# Substitutions in an antibody Fv against an ArsR family regulator

The target is an ArsR family transcriptional regulator from Spiroplasma, possibly a single domain of it.

Target sequence: MEKKYIRFAEIFKTLGDPTRLKIINVICDCGCNKCAQNILDNLNISQPTLSYHMKMLEQVGLITSTKDKNSKIYNLNLETIAELKDFTSEIQMEKGILKCNNCNK

Starting Fv: VH: QVQLVQSGAEVKKPGASVKVSCKGSGYDFTAHYIHWVRQAPGQRLEWIGEINPIFLTTYYNQKFKGRVTLTVDISASTAYMELSSLRSEDTAVYYCAREIIISVSSLAMDVWGQGTLVTVSS VL: DVVMTQSPLSLPVTPGEPASISCRSSQSLVDSHGNNYLNWYLQKPGQSPQLLIYGASNRFSGVPDRFSGSGSGTDFTLKISRVEAEDVGVYYCMQDRFVQETFGQGTKVEIK

The site is mostly helical and spans three stretches of the target: M1 to T14, Y52 to G61, and the largely acidic surface from N77 to E90.

Binder residues are marked HC (heavy chain) or LC (light chain), and unmarked residues are the target's. Numbering is sequential along each chain. Every structure, and every gain, loss or neutral effect, is a computational estimate rather than a measurement. Each mutant is compared with the template, the best design so far.

## HC E50Q

HC E50, in CDR-H2, forms salt bridges with target K3 and R7. Suppose it became glutamine: what would happen to binding?

Result: Little change is predicted. Glutamine only grazes both residues, but HC Y33 gains a hydrogen bond to R7 and contact with Q59, which may compensate.

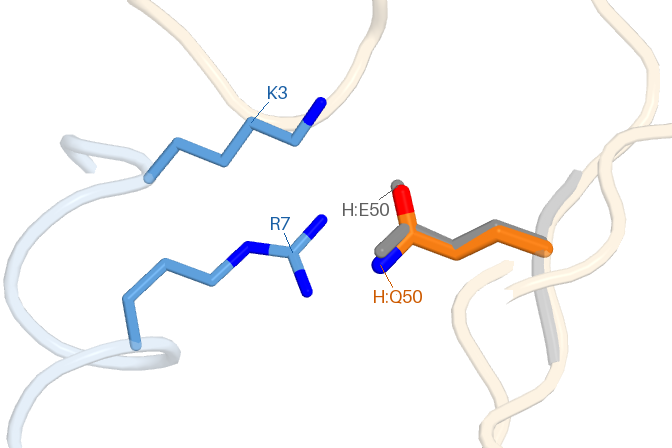
HC E50Q, with the old side chain gray, the new one orange, and target K3 and R7 blue. Dashes in these pictures mark polar contacts in a single prediction; some don't hold up in repeat predictions, and the text doesn't count them.

## HC S106K

HC S106, in CDR-H3, has no lasting contact with the target. Would you estimate that lysine improves, impairs or maintains binding?

Result: Predicted binding improves, and this mutant becomes the template. Lysine lies against target E79 and forms a salt bridge, probably helping by reaching a charge that serine cannot. LC S32 and LC H33 also gain contacts with E90.

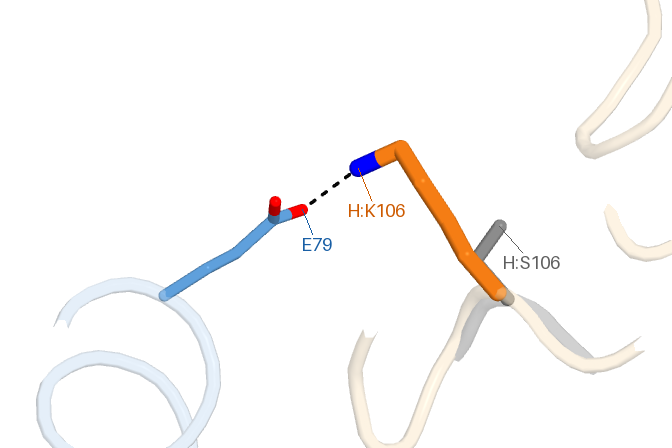
HC S106K with target E79.

## HC S106K template: LC H33N

LC H33, in CDR-L1, rests against target D86 and E90 and hydrogen-bonds to E90. Is binding gained or reduced with asparagine?

Result: Neither, by prediction. Asparagine gives up the packing but keeps the hydrogen bond, suggesting that the ring is dispensable.

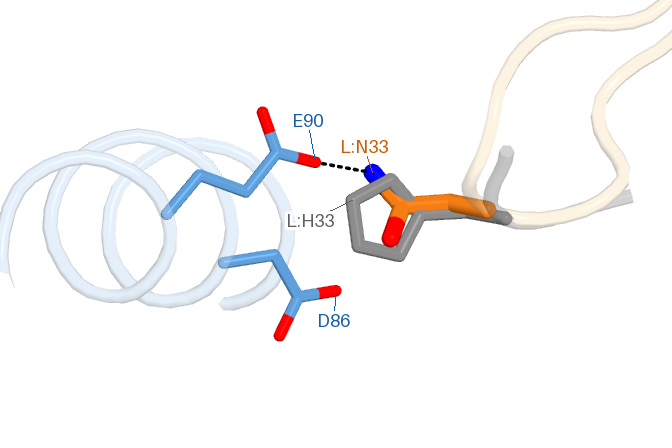
LC H33N with target D86 and E90.

## HC E50Y

HC E50 pairs with the positive charges of target K3 and R7. Does tyrosine here reduce binding?

Result: No, modelled binding holds. The ring settles against K3, perhaps offsetting the two lost salt bridges.

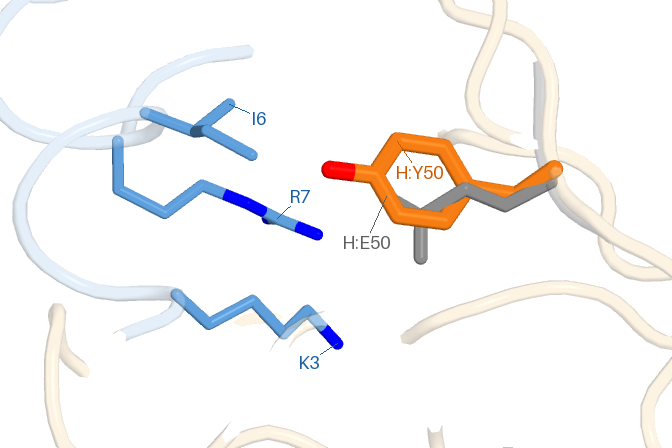
HC E50Y with target K3, I6 and R7.

## HC Y59W

HC Y59, in CDR-H2, leans on target I6. Suppose tryptophan took its place: how would binding respond?

Result: Hardly any change is expected. Tryptophan meets the same hydrophobic residue, and its larger ring finds no additional partner.

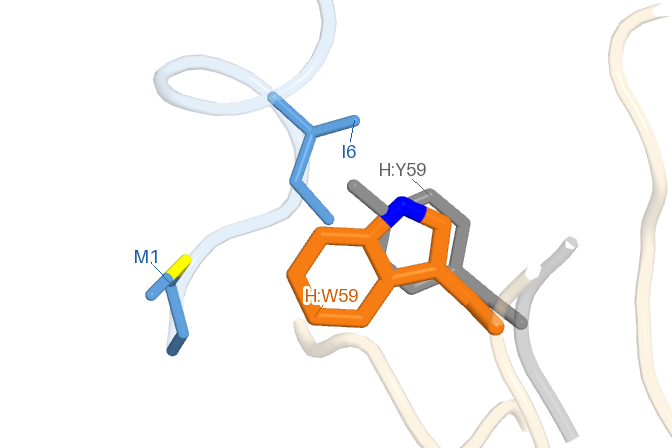
HC Y59W with target M1 and I6.

## HC V104Y

HC V104, in CDR-H3, nestles against target K4, F8 and E83, and its backbone hydrogen-bonds to E83. Does tyrosine improve, impair or maintain binding?

Result: It impairs predicted binding. Tyrosine adds contacts with I11, V60 and T80, including a hydrogen bond to the V60 backbone, but leaves K4, while HC K106 loses its packing against E79. The ring may be too bulky for the loop to sit comfortably.

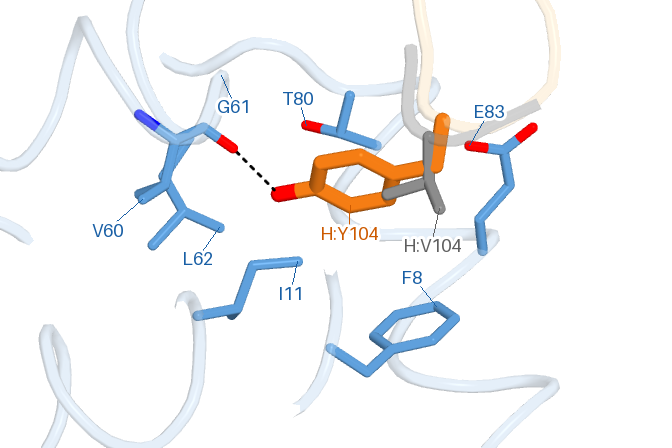
HC V104Y with target F8, I11, V60, T80 and E83.

## HC S103Y

HC S103, in CDR-H3, sits against target E79 and hydrogen-bonds to both E79 and E83. Is binding gained or reduced with tyrosine?

Result: Predicted binding is greatly reduced. The ring lies across E79, T80 and E83, but both hydrogen bonds vanish, as does the salt bridge from HC K106 to E79. Tyrosine probably crowds the lysine away from its partner.

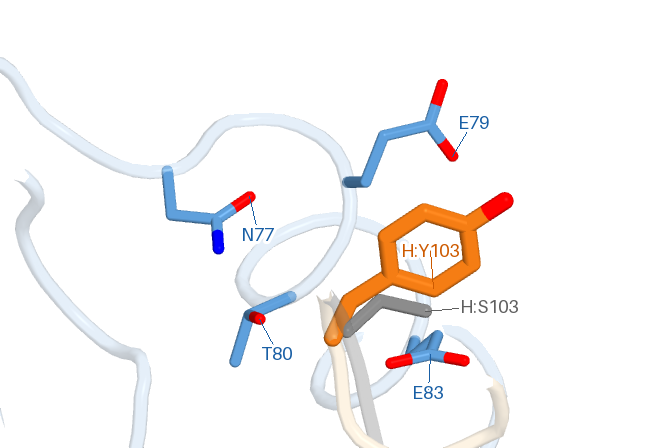
HC S103Y with target N77, E79, T80 and E83.

## HC S103R

The small hydroxyl of HC S103 bonds to target E79 and E83. Does a positively charged arginine reduce binding?

Result: Yes, computed binding falls. Arginine forms a salt bridge with E83, but HC K106 loses its own with E79, and HC V104 no longer packs against E83. The new charge pair apparently cannot repay the disruption.

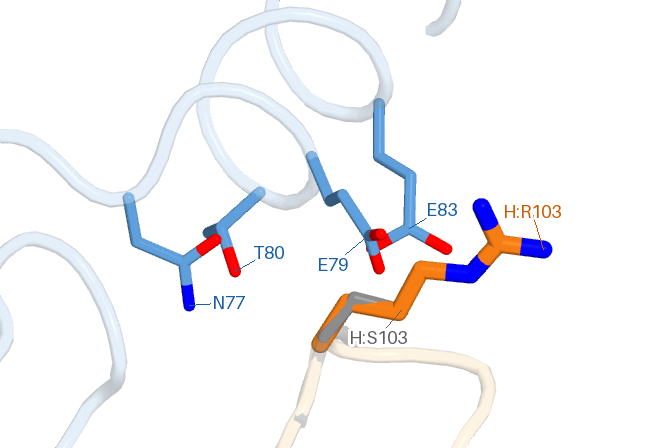
HC S103R with target N77, E79, T80 and E83.

## HC S103G

Suppose glycine replaced HC S103, removing the side chain that bonds to target E79 and E83. What would happen to binding?

Result: Little change is predicted. Glycine scarcely reaches the target, and HC K106 loses packing against E79 but keeps its salt bridge. Small size therefore seems more important here than serine's hydrogen bonds.

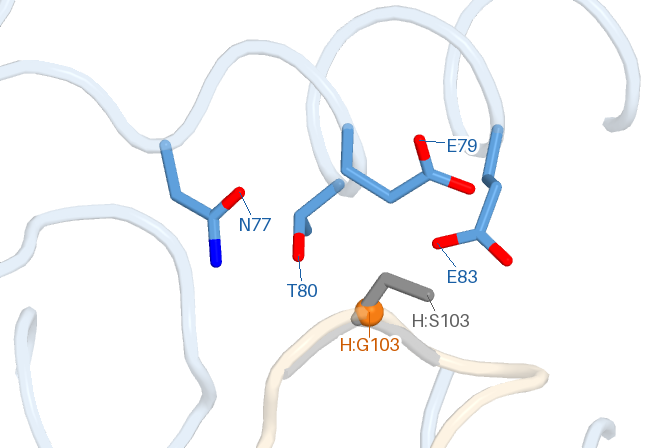
HC S103G with target N77, E79, T80 and E83.

## HC H35Q

HC H35, in CDR-H1, only brushes target K3. Would you expect glutamine to improve, impair or maintain binding?

Result: It maintains modelled binding. Glutamine stays at the fringe of K3 and R7. Elsewhere, gains such as a salt bridge from HC D28 to K55 may balance lost light-chain contacts with E90.

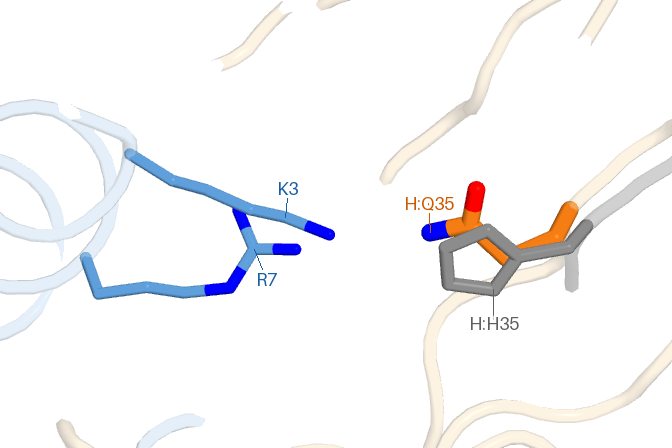
HC H35Q with target K3 and R7.

## LC D96N

LC D96, in CDR-L3, makes only glancing contact with target K3. Is binding gained or reduced with neutral asparagine?

Result: A gain is predicted, and the substitution joins HC S106K in the template. Asparagine remains just as peripheral. HC D28 gains a salt bridge with K55 and LC V99 meets I6, while HC E99 loses its bridge to K3 and HC V104 its packing against E83. These mixed shifts do not clearly explain the gain.

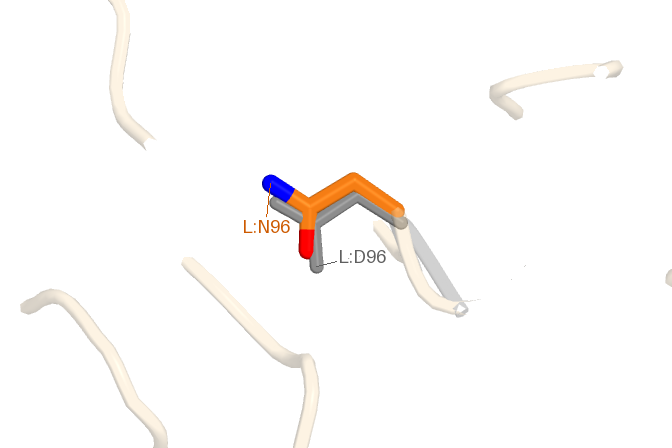
Close-up of LC D96N.

## HC S103V

HC S103 still hydrogen-bonds to target E79 and E83 in this template. Does valine reduce binding?

Result: Yes, predicted binding weakens. Valine touches both glutamates without hydrogen-bonding, and HC K106 again loses its salt bridge. Even a modest branched side chain appears to get in the way.

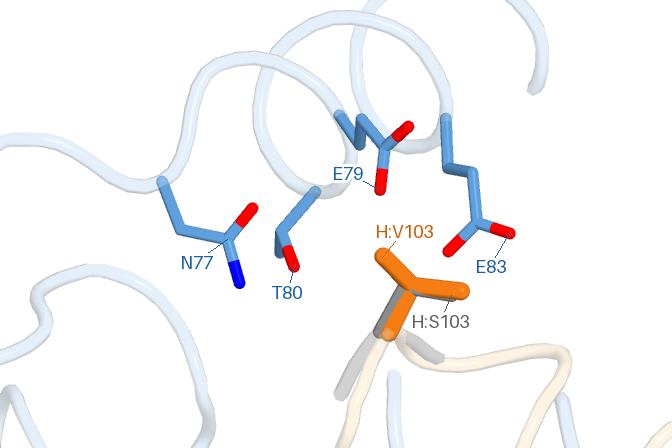
HC S103V with target N77, E79, T80 and E83.

## HC A31T

HC A31, in CDR-H1, just reaches target Q59. Suppose threonine were introduced: what would binding do?

Result: It is expected to stay about level. Threonine skims K55, E58 and Q59 without making a firm contact.

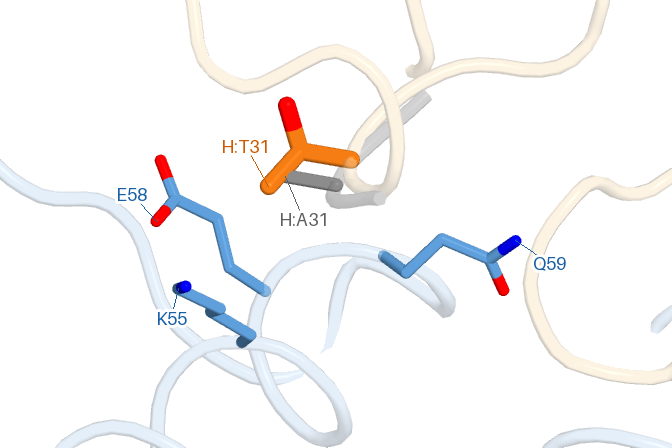
HC A31T with target K55, E58 and Q59.

## HC A31V/I54Y

HC A31 grazes target Q59, while HC I54, in CDR-H2, rests on M56 and Q59. Do valine and tyrosine, respectively, improve, impair or maintain binding?

Result: Together they improve predicted binding, and both enter the template. Valine fits against E58 and Q59, and tyrosine retains M56 and Q59. HC T30 and HC N52 lose hydrogen bonds to Q59, and HC F55 leaves M56. Fuller coverage of this helix may outweigh those losses, though this mutant cannot separate the two substitutions.

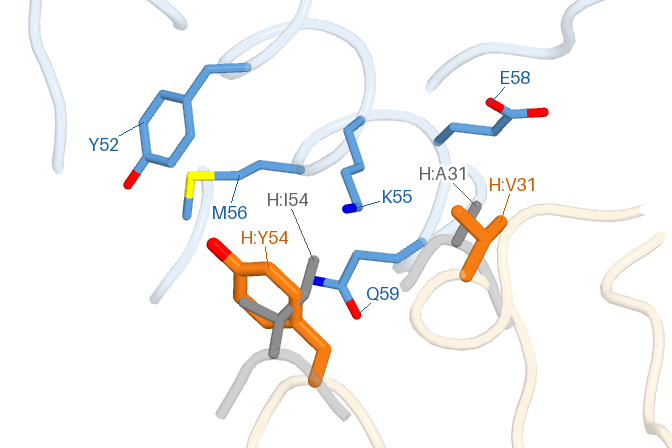
HC A31V/I54Y with target Y52, K55, M56, E58 and Q59.

## LC H33N on the current template

LC H33 still lies against target D86 and E90, hydrogen-bonding to the latter. Is binding gained or reduced with asparagine in this background?

Result: Neither; computed binding is about the same. Asparagine keeps the bond to E90 and, this time, the contact with D86.

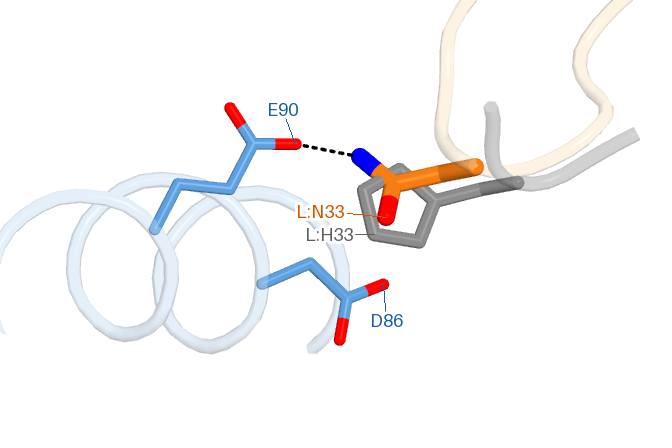
LC H33N with target D86 and E90.

## HC T57Q

HC T57, in CDR-H2, has only marginal contact with target E10 in the template. Does glutamine reduce binding?

Result: No, predicted binding holds. Glutamine finds no stable partner, suggesting that this position contributes little here.

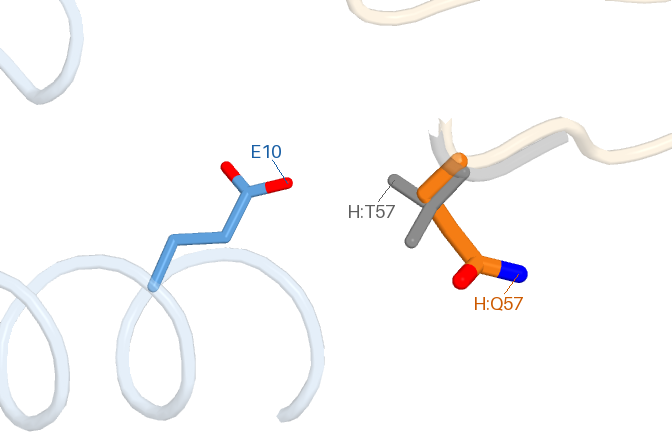
HC T57Q with target E10.

## HC L107I

HC L107, in CDR-H3, lies along target R7. Suppose it became isoleucine: how would binding change?

Result: Very little, by prediction. The similarly sized isomer keeps the R7 contact, and HC I101 loses its contact with G61 at no evident cost.

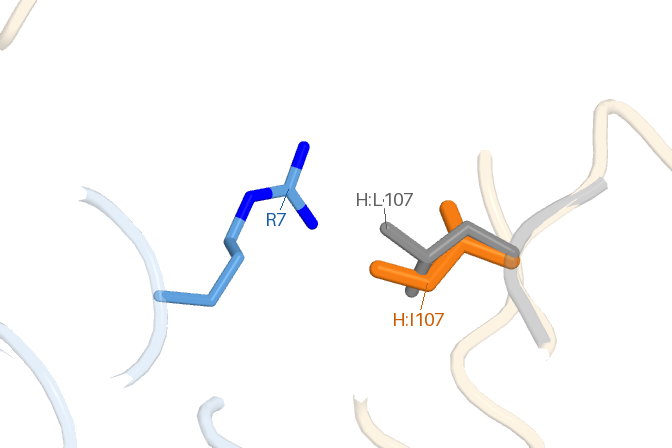
HC L107I with target R7.

## HC Y54L

HC Y54 covers target M56 and Q59. Would you estimate that leucine improves, impairs or maintains binding?

Result: It maintains predicted binding, and the template keeps tyrosine. Leucine meets the same residues. HC N52 regains its bond to Q59 and HC F55 its contact with M56, while HC V31 leaves Q59. An aromatic ring seems unnecessary here.

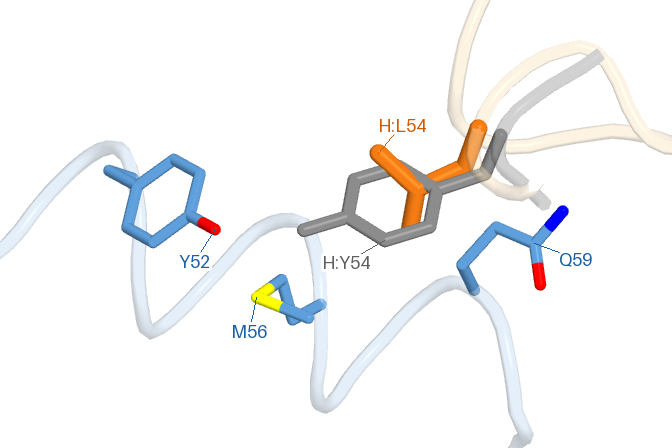
HC Y54L with target Y52, M56 and Q59.

## The resulting design

The best design carries HC A31V/I54Y/S106K and LC D96N. Its predicted binding is far better than that of the starting Fv, and its interface is modelled with confidence.

Final Fv: VH: QVQLVQSGAEVKKPGASVKVSCKGSGYDFTVHYIHWVRQAPGQRLEWIGEINPYFLTTYYNQKFKGRVTLTVDISASTAYMELSSLRSEDTAVYYCAREIIISVSKLAMDVWGQGTLVTVSS VL: DVVMTQSPLSLPVTPGEPASISCRSSQSLVDSHGNNYLNWYLQKPGQSPQLLIYGASNRFSGVPDRFSGSGSGTDFTLKISRVEAEDVGVYYCMQNRFVQETFGQGTKVEIK

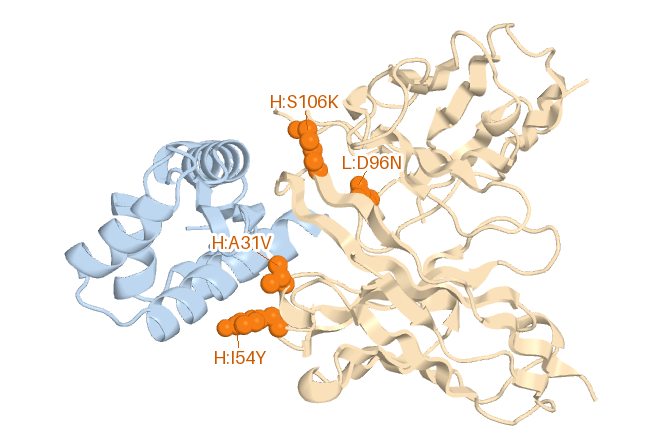
The final complex, with the target pale blue, the binder pale orange, and side chains that differ from the start as orange spheres.

## What does this target want from a binder?

The predictions favor a CDR-H3 that fits closely against target E79 and E83. That means lysine at HC 106 to pair with E79, serine or glycine at HC 103, and compact valine at HC 104 against K4 and F8. The backbones of HC V104 and HC S105 hydrogen-bond to E83.

Along target M56, E58 and Q59, they favor hydrophobic packing from valine at HC 31 together with tyrosine or leucine at HC 54. Asparagine is preferred to aspartate at LC 96, for unclear reasons.

LC R97, LC F98, LC V99 and LC E101 hold the target's N terminus, while HC Y33 and HC F55 pack around E10, although none was varied. HC 50 tolerates losing its charge, and either histidine or asparagine at LC 33 supplies a hydrogen bond to E90.

The predictions argue against tyrosine at HC 104 and against larger side chains at HC 103, even a positive one facing the glutamates. Extra contacts there appear to cost more than they return by disturbing the way HC K106 meets E79.